Q: What surface does this binder cover on its target, a YCII-related domain-containing protein from Fomitopsidaceae?

The target sequence is: MALQPISGTVTAHEAGPHVQLSGSRSDSSVMRKQRSPKMSQANLTLSYYVWAPDSKAGDVAQKRQAILAEHTEWITARRADGSVLYGGAILAKDVKLPLASNPEIAGTILIVKADSQEAARKLVEQEPYYKAGVWDTSDIKVAPVLSRA

The starting minibinder, 67 residues long, is: QMSFSEIMNPLEIALSMGPSREELEELLEWVEEQRRRNGRRFSPEQRQIVEELIRAIRRIIRAMDNQ

Predicted starting complex, target first:
């Protein structure tokens, strides 16, 4: 399964939503049907896609290496507290498994749990790679993602 | 023999994937072995990076053990 960088849009369908419908209706049976599983929001989860390409500076690989310990502790803590659901290295080129050679890293992908898109962006700004200039911060994409639980 | 980058790049990839406690132990053993095999060729800065990473992995394992 390949991830789509840059698009920042991952759409989940067939979601089981929380009931949020209100308002006047011509028929009360319509309101009950709107609370049915098809109208329910109970199984929706909201998360945020983060696509963080590396800076084009010539020293980015050296920067990544120099702060890998800090990055590792940050992401481990954020997985433990539930704010990072998924993380991984984005590769510069396509590969086949099992790996025959050491792939070049081109960036980072995260899926984060946050109360808003702004909160997700603030969480990303705490990341050691953000602070150290490993990422091209002008090109970071943060976008909301709906999925089913 | 592996260069410093050839050691560090696969470590970053693996560590980014949320390894289990057992996988972290395997990564720790692997990086300690690379330090032993290749450490004479590390610069002082590179040696410090590897030591900091080893300490971080050990802290993570210790934290998992305390839960």
């Amino acid at each position: 399964m390949a991830l789509q960088p840059i698009s920042g849009t991952v759409t989940a369908h067939e979601a089981g939503p929380h009931v949020q419908l209100s308002g006047s209706r011509s028929d009360s049976s319509v309101m009950r049907k709107q609370r049915s599983p098809k109208m329910s929001q109970a199984n929706l989860t909201l998360s945020y896609y983060v696509w963080a390409p590396d800076s084009k500076a010539g020293d980015v690989a050296q920067k990544r290496q120099a702060i890998l310990a800090e990055h590792t502790e940050w992401i481990t803590a954020r997985r433990a507290d539930g704010s990072v659901l998924y993380g991984g290295a984005i590769l510069a080129k396509d590969v086949k498994l099992p790996l025959a050679s050491n792939p070049e890293i081109a960036g980072t992908i995260l899926i984060v749990k946050a109360d808003s898109q702004e909160a997700a962006r603030k969480l990303v700004e705490q990341e050691p790679y953000y602070k150290a200039g490993v990422w091209d911060t002008s090109d970071i994409k943060v976008a909301p993602v709906l999925s089913r639980a | 023999q592996m260069s410093f980058s050839e050691i560090m790049n696969p470590l970053e990839i693996a560590l980014s994937m949320g390894p289990s406690r057992e996988e972290l132990e395997e990564l720790l053993e692997w990086v300690e072995e690379q330090r032993r095999r290749n450490g004479r060729r590390f610069s002082p800065e590179q040696r410090q990076i590897v030591e900091e990473l080893i300490r971080a992995i050990r802290r993570i394992i210790r934290a998992m053990d305390n839960q």

A: Binder helices 1 and 3 cover a helical stretch of the target from Arg64 to Arg79, a strand around Gly88, and a loop carrying Asn102, Pro103 and Ile105. In what follows, residues numbered 64 or higher are the target's, and lower numbers are the binder's. All structures, and every verdict on how a swap affects binding, are computed rather than measured.

Q: What does L11V+E12D+I49E do?

A: Binder Leu11 grazes Leu68, and Ile49 rests on Gln65 and Ala66. Glu12 lies against Leu68 and Ile105, forming a salt bridge with Arg64 and a hydrogen bond with Tyr129. The variant is predicted to bind worse. Asp12 keeps both polar links, while Glu49 loses Gln65. Reduced hydrophobic packing may be responsible, but no swap is isolated.

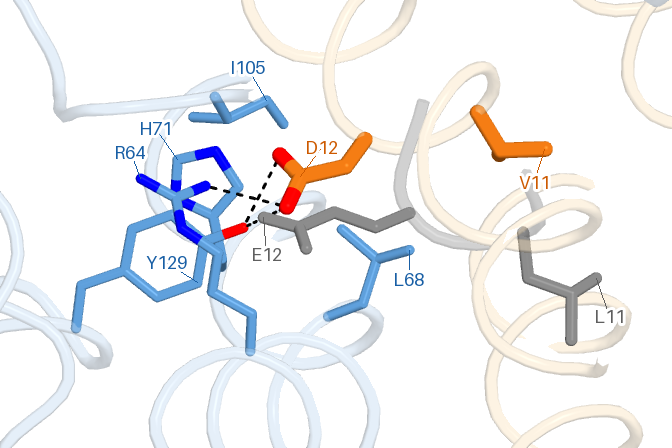
Binder swaps E12D and L11V, old side chains gray and new ones orange, with target Arg64, Leu68 and Tyr129 in blue. Each close-up shows one of several predicted models, with close polar atoms joined by dashes; the description keeps to bonds found in a majority of the models.

Q: And N9Q+L53I+I60T?

A: Binder Asn9 hydrogen-bonds to the Pro103 backbone, Leu53 sits on Leu68 and Ala69, and Ile60 meets Thr72, Glu73 and Thr76. The combination is predicted to be strongly deleterious. The binder shifts, Gln9 loses the backbone bond, and Thr60 reaches only Thr76, which suggests loosening at both ends of the interface.

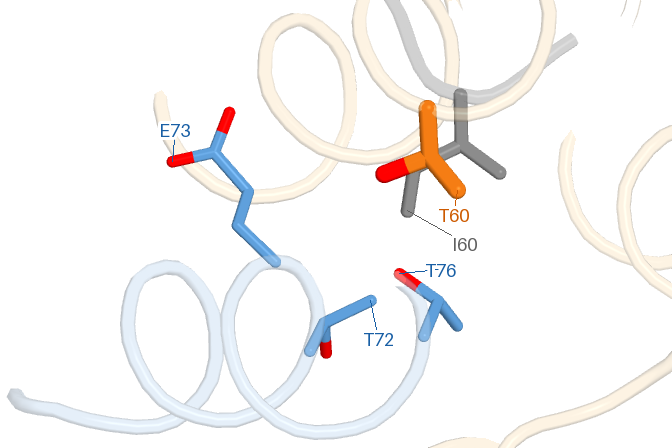
I60T beside target Thr72, Glu73 and Thr76.

Q: What about L15Y alone?

A: Binder Leu15 leans on target Thr72. With tyrosine, the design is far inferior by the score. Tyr15 adds contacts with Leu68 and His71, but Glu12 loses its Arg64 salt bridge and Met8 leaves Leu68. The larger ring probably disturbs its neighbours.

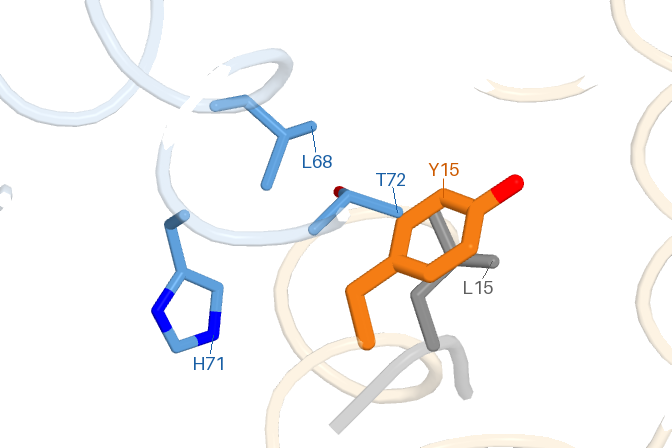
L15Y with target Leu68, His71 and Thr72.

Q: How does L53Y fare?

A: Leu53, on binder helix 3, covers target Leu68 and Ala69. This variant is much less likely to bind, by the model. It cannot be placed reliably, so one can only suspect that tyrosine is too bulky between the helices.

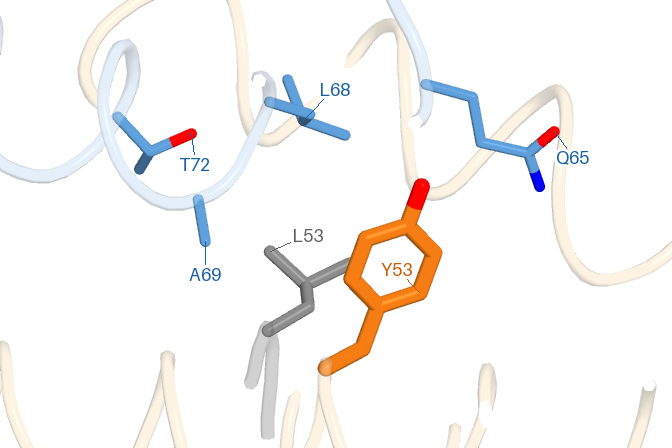
L53Y near target Leu68 and Ala69.

Q: What happens with N9H+E52A+R59Q?

A: Binder Asn9 bonds to Pro103, Glu52 skims Ala66 and Ala69, and Arg59 pairs with Glu73. Predicted binding is far worse. His9 keeps the backbone bond, but Gln59 cannot form a salt bridge, and the shifted binder loses Glu12's link to Tyr129. Either loss could contribute.

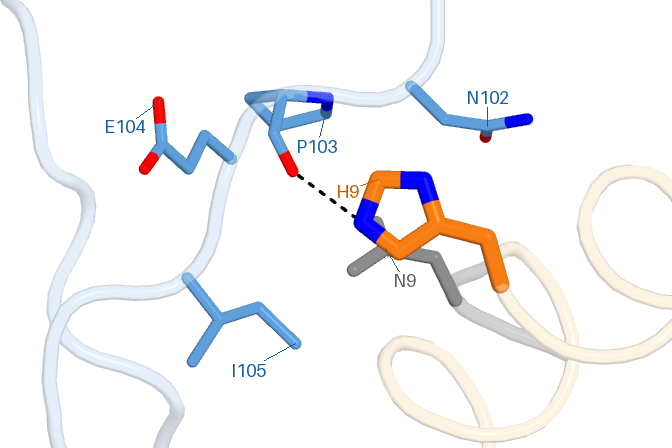
N9H at the target loop from Asn102 to Ile105.

Q: What does the charge reversal E12K do?

A: Binder Glu12 engages target Arg64 and Tyr129. The swap is predicted to be highly deleterious. Lys12 touches Gln65 and Ile105 but makes neither polar link, and Arg64 probably repels its positive charge.

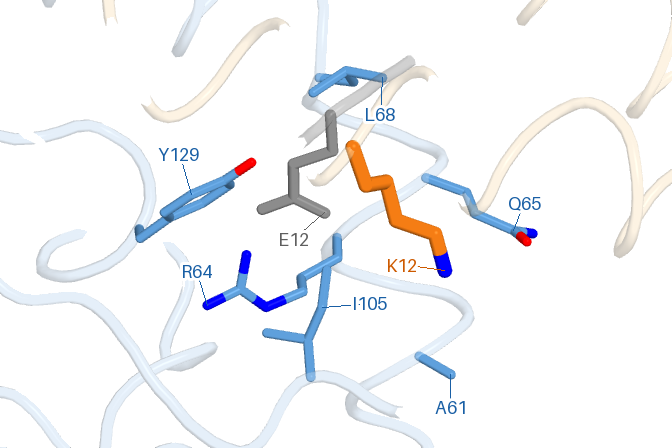
E12K with target Arg64, Gln65, Ile105 and Tyr129.

Q: And F4Y+E12T+I49M?

A: Binder Phe4 and Ile49 both contact Gln65, next to Glu12's partner Arg64. The variant is far inferior by the score. The binder moves, Tyr4 hardly reaches Gln65, and Thr12 retains only Leu68. Met49 keeps its partners, so the changes on helix 1 seem the likelier cause.

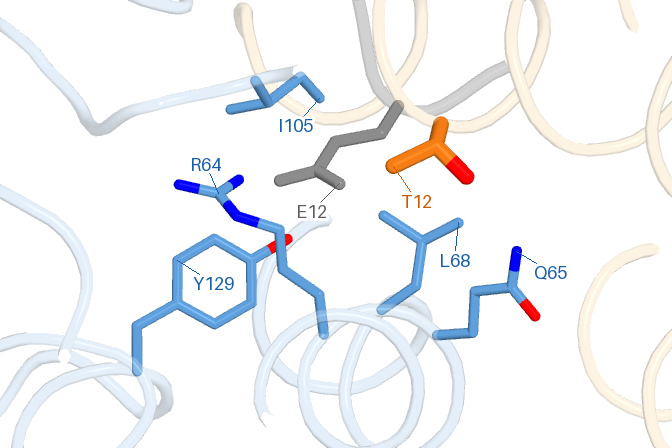
E12T among target Arg64, Leu68 and Tyr129.

Q: What comes of E12R+G18F+A56L?

A: Besides Glu12 at Arg64, this changes Gly18, a binder loop residue just brushing Arg79, and Ala56, which sits against Ala69 and Glu73. By the model, binding is much less likely. No dependable structure emerges. Repulsion at position 12 and crowding at 56 are plausible, and the effect of Phe18 is unknown.

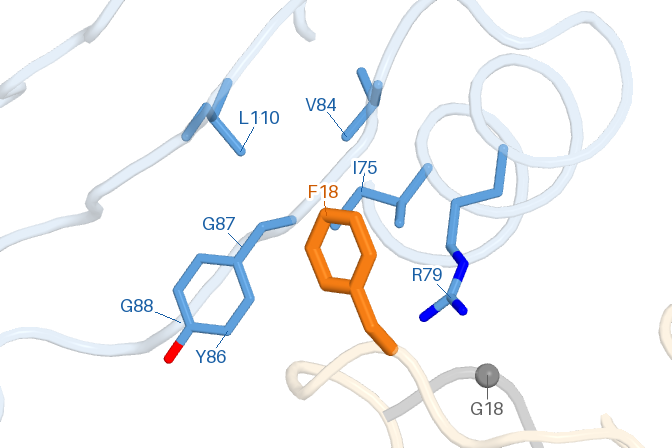
G18F near target Ile75, Arg79, Tyr86 and Gly87.

Q: How about N9Q+M17Y+R59E?

A: Binder Asn9 holds Pro103, Met17 lightly meets Arg79 and Gly87, and Arg59 bridges to Glu73. The variant is predicted to bind worse. Tyr17 spreads over the target strand and hydrogen-bonds to Thr108, but the binder shifts, losing the Pro103 bond and the salt bridges to Arg64 and Glu73. Those losses apparently outweigh the new packing.

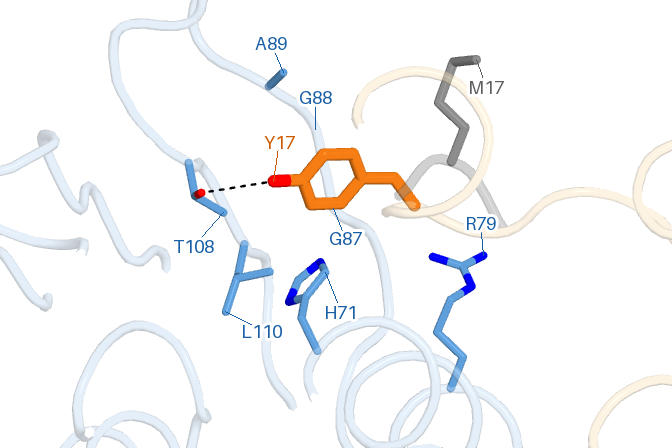
M17Y with target His71, Gly87, Gly88, Ala89 and Thr108.

Q: What does S16Y change?

A: Binder Ser16 hydrogen-bonds to His71, touches Gly88, and bonds through its backbone to Arg79. The swap is predicted to be neutral, so the start remains the running best. Tyr16 reaches Ala89, Ile105 and Thr108, gains perhaps offset by losing the His71 bond and contacts early in helix 1.

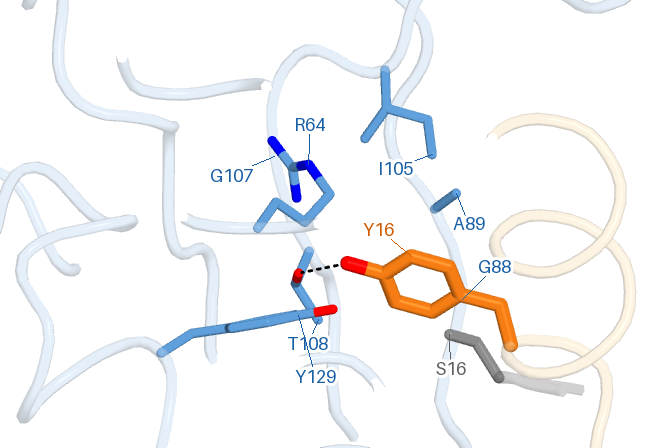
S16Y beside target Gly88, Ala89, Ile105 and Thr108.

Q: And L11R?

A: Binder Leu11 has only marginal contact with target Leu68. Arginine here is predicted to be severely deleterious. The complex is too uncertain for contacts to explain why, though an added positive charge near the acidic Glu12 might interfere.

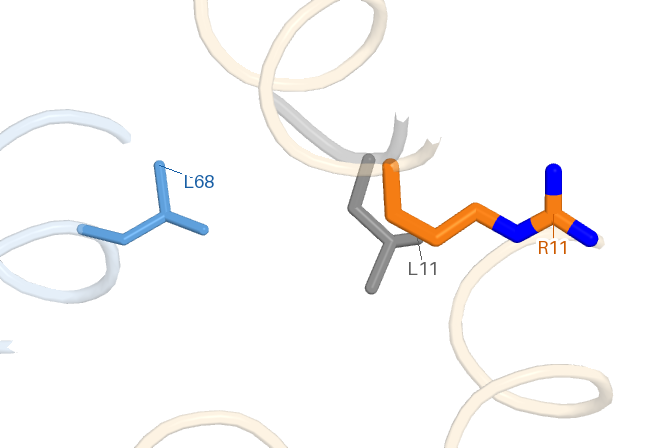
L11R next to target Leu68.

Q: What is the effect of I13A?

A: Binder Ile13 nestles against target Pro103 and Ile105. The variant is predicted to bind far worse. Ala13 merely grazes Ala89, suggesting that this hydrophobic patch needs a larger side chain to cover it.

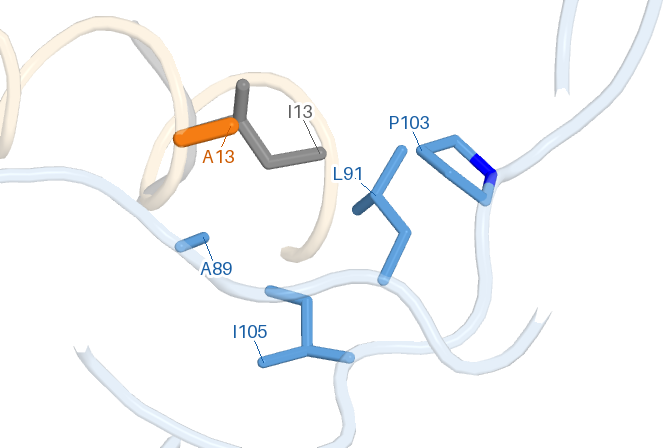
I13A with target Ala89, Pro103 and Ile105.

Q: What about E52R?

A: Binder Glu52 scarcely reaches target Ala66 and Ala69. The swap is predicted to be beneficial, and this variant becomes the running best. Arg52 hydrogen-bonds to the Ala66 backbone and forms a salt bridge with Glu70. Putting a complementary charge near that acid likely explains the gain, which comes even though Glu12 loses its Arg64 bridge.

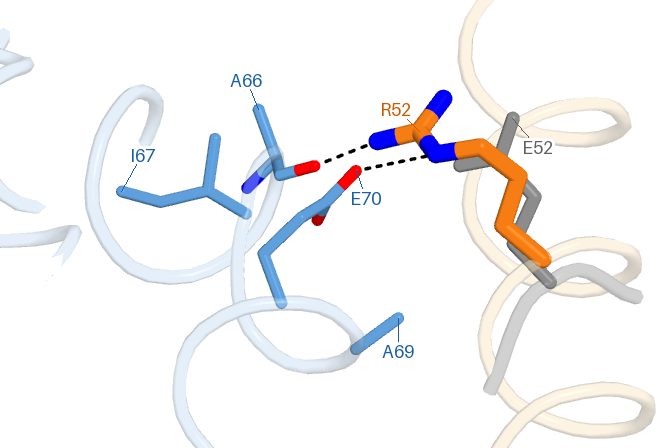
E52R beside target Ala66, Ala69 and Glu70.

Q: From there, what does I13L+E33R+R52K do?

A: Binder Ile13 covers Pro103 and Ile105, Glu33 on helix 2 has no lasting target contact, and Arg52 holds Ala66 and Glu70. The set is predicted to be neutral and is not kept. Lys52 reproduces arginine's links, Leu13 retains Pro103, and Arg33 stays off the interface. Similar chemistry at 13 and 52 probably suffices.

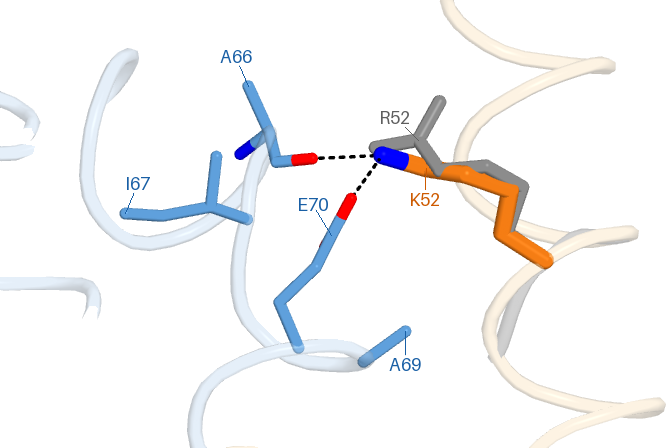
R52K with target Ala66 and Glu70.

Q: And M8Y+N9Q+S16M?

A: In the running best, Met8 lies on Gln65 and Leu68, Asn9 touches Asn102, and Ser16's backbone bonds to Arg79. The variant is far inferior by the score. Tyr8 keeps its partners, Gln9 bonds to Asn102, and Met16 trades Arg79 for His71, Ala89 and Ile105. These contacts do not explain so large a drop.

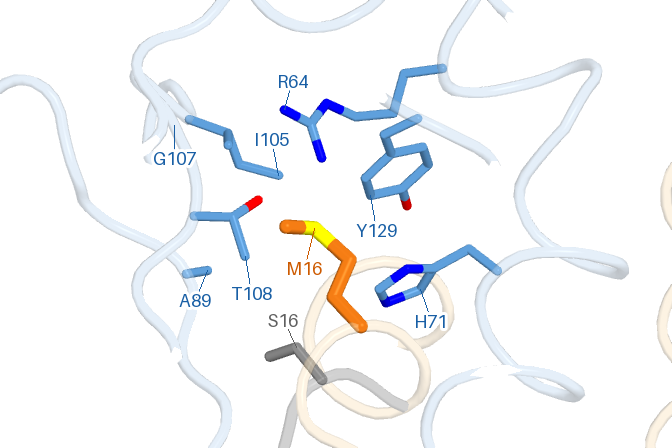
S16M among target His71, Ala89 and Ile105.

Q: How does I49V+R52F+L53E compare?

A: Binder Ile49 touches Ala66, Arg52 pairs with Glu70, and Leu53 covers Leu68 and Ala69. This variant is much less likely to bind, by the model. Phe52 forfeits both polar links. Glu53 finds hydrogen bonds to Ala69 and Thr72, but burying its charge against Leu68 is probably costly.

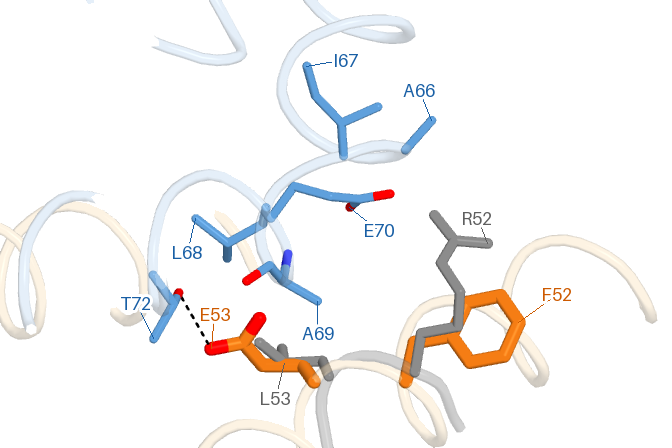
L53E and R52F with target Leu68, Ala69, Glu70 and Thr72.

Q: What happens with P10L+E12D+G18L?

A: Binder Pro10 touches Asn102, Glu12 now rests only on Leu68 and Ile105, and Gly18 brushes Arg79. The variant is predicted to bind better and becomes the running best. Leu10 keeps Asn102, Asp12 restores the Arg64 and Tyr129 links, and Leu18 settles against Ile75, Arg79, Tyr86 and Gly87. The added hydrophobic cover and recovered polar links may both help, but no swap can take the credit alone, and E12D also appears in an inferior variant.

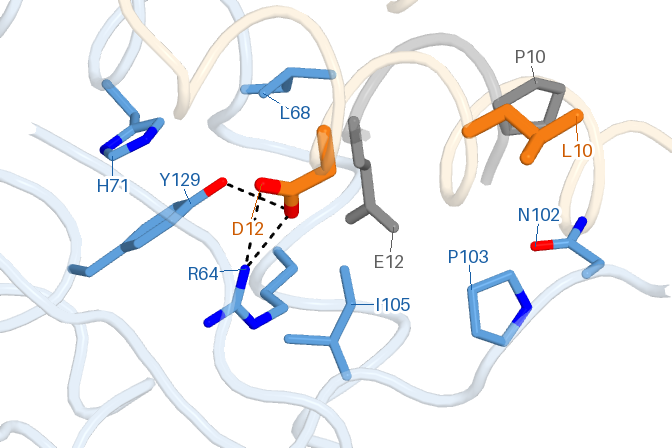
E12D and P10L with target Arg64, Asn102, Ile105 and Tyr129.

Q: And M8S+S16L+R52L?

A: Binder Met8 covers Gln65 and Leu68, Ser16 bonds to His71 and the Gly88 backbone, and Arg52 holds Ala66 and Glu70. The combination is predicted to be strongly deleterious. Leu16 gains packing along the strand but loses serine's bonds, while Ser8 and Leu52 hardly reach the target. The extra packing seemingly cannot repay those losses.

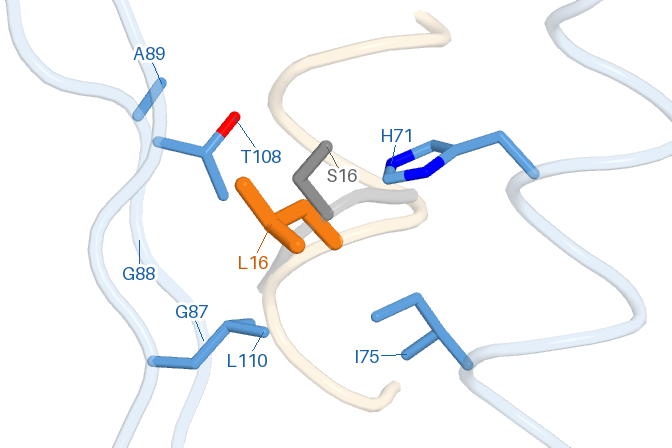
S16L near target Ile75, Gly88, Ala89 and Thr108.

Q: Which design is best overall?

A: The one carrying P10L+E12D+G18L+E52R, which is predicted to bind far better than the start and has a confidently modelled interface.

Its sequence is: QMSFSEIMNLLDIALSMLPSREELEELLEWVEEQRRRNGRRFSPEQRQIVERLIRAIRRIIRAMDNQ

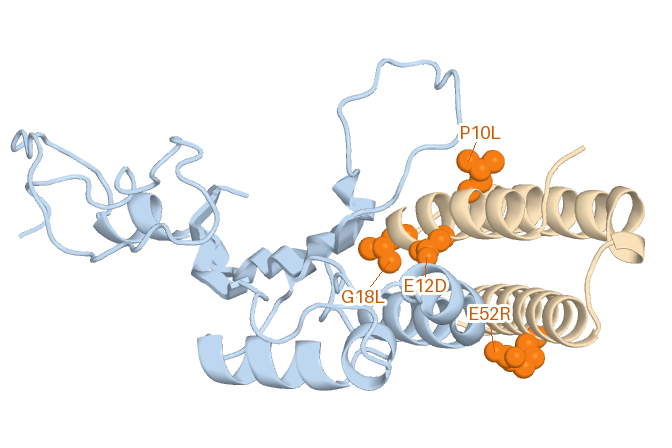
The whole final complex, target pale blue and binder pale orange, with side chains that differ from the start as orange spheres.

Q: What does this target want from a binder?

A: The predictions favor complementary charges along the target's helical stretch: an acid at binder position 12 for Arg64 and Tyr129, arginine or lysine at 52 for Glu70, and probably arginine at 59 for Glu73. They also favor well-fitted hydrophobic side chains, with Met8, Leu15 and Leu53 around target Leu68, Ile13 on Pro103 and Ile105, Ile60 by Thr72, and Leu18 by Ile75 and Tyr86. Asn9 and Ser16 supply hydrogen bonds, though tyrosine is tolerated at 16. The support for positions 8, 9, 18, 59 and 60 comes only from combined swaps.

They disfavor positive charge at 11 or 12, tyrosine at 15 or 53, and shrinking 13 to alanine. Bulky side chains that add contacts while displacing established ones tend to bring no predicted gain.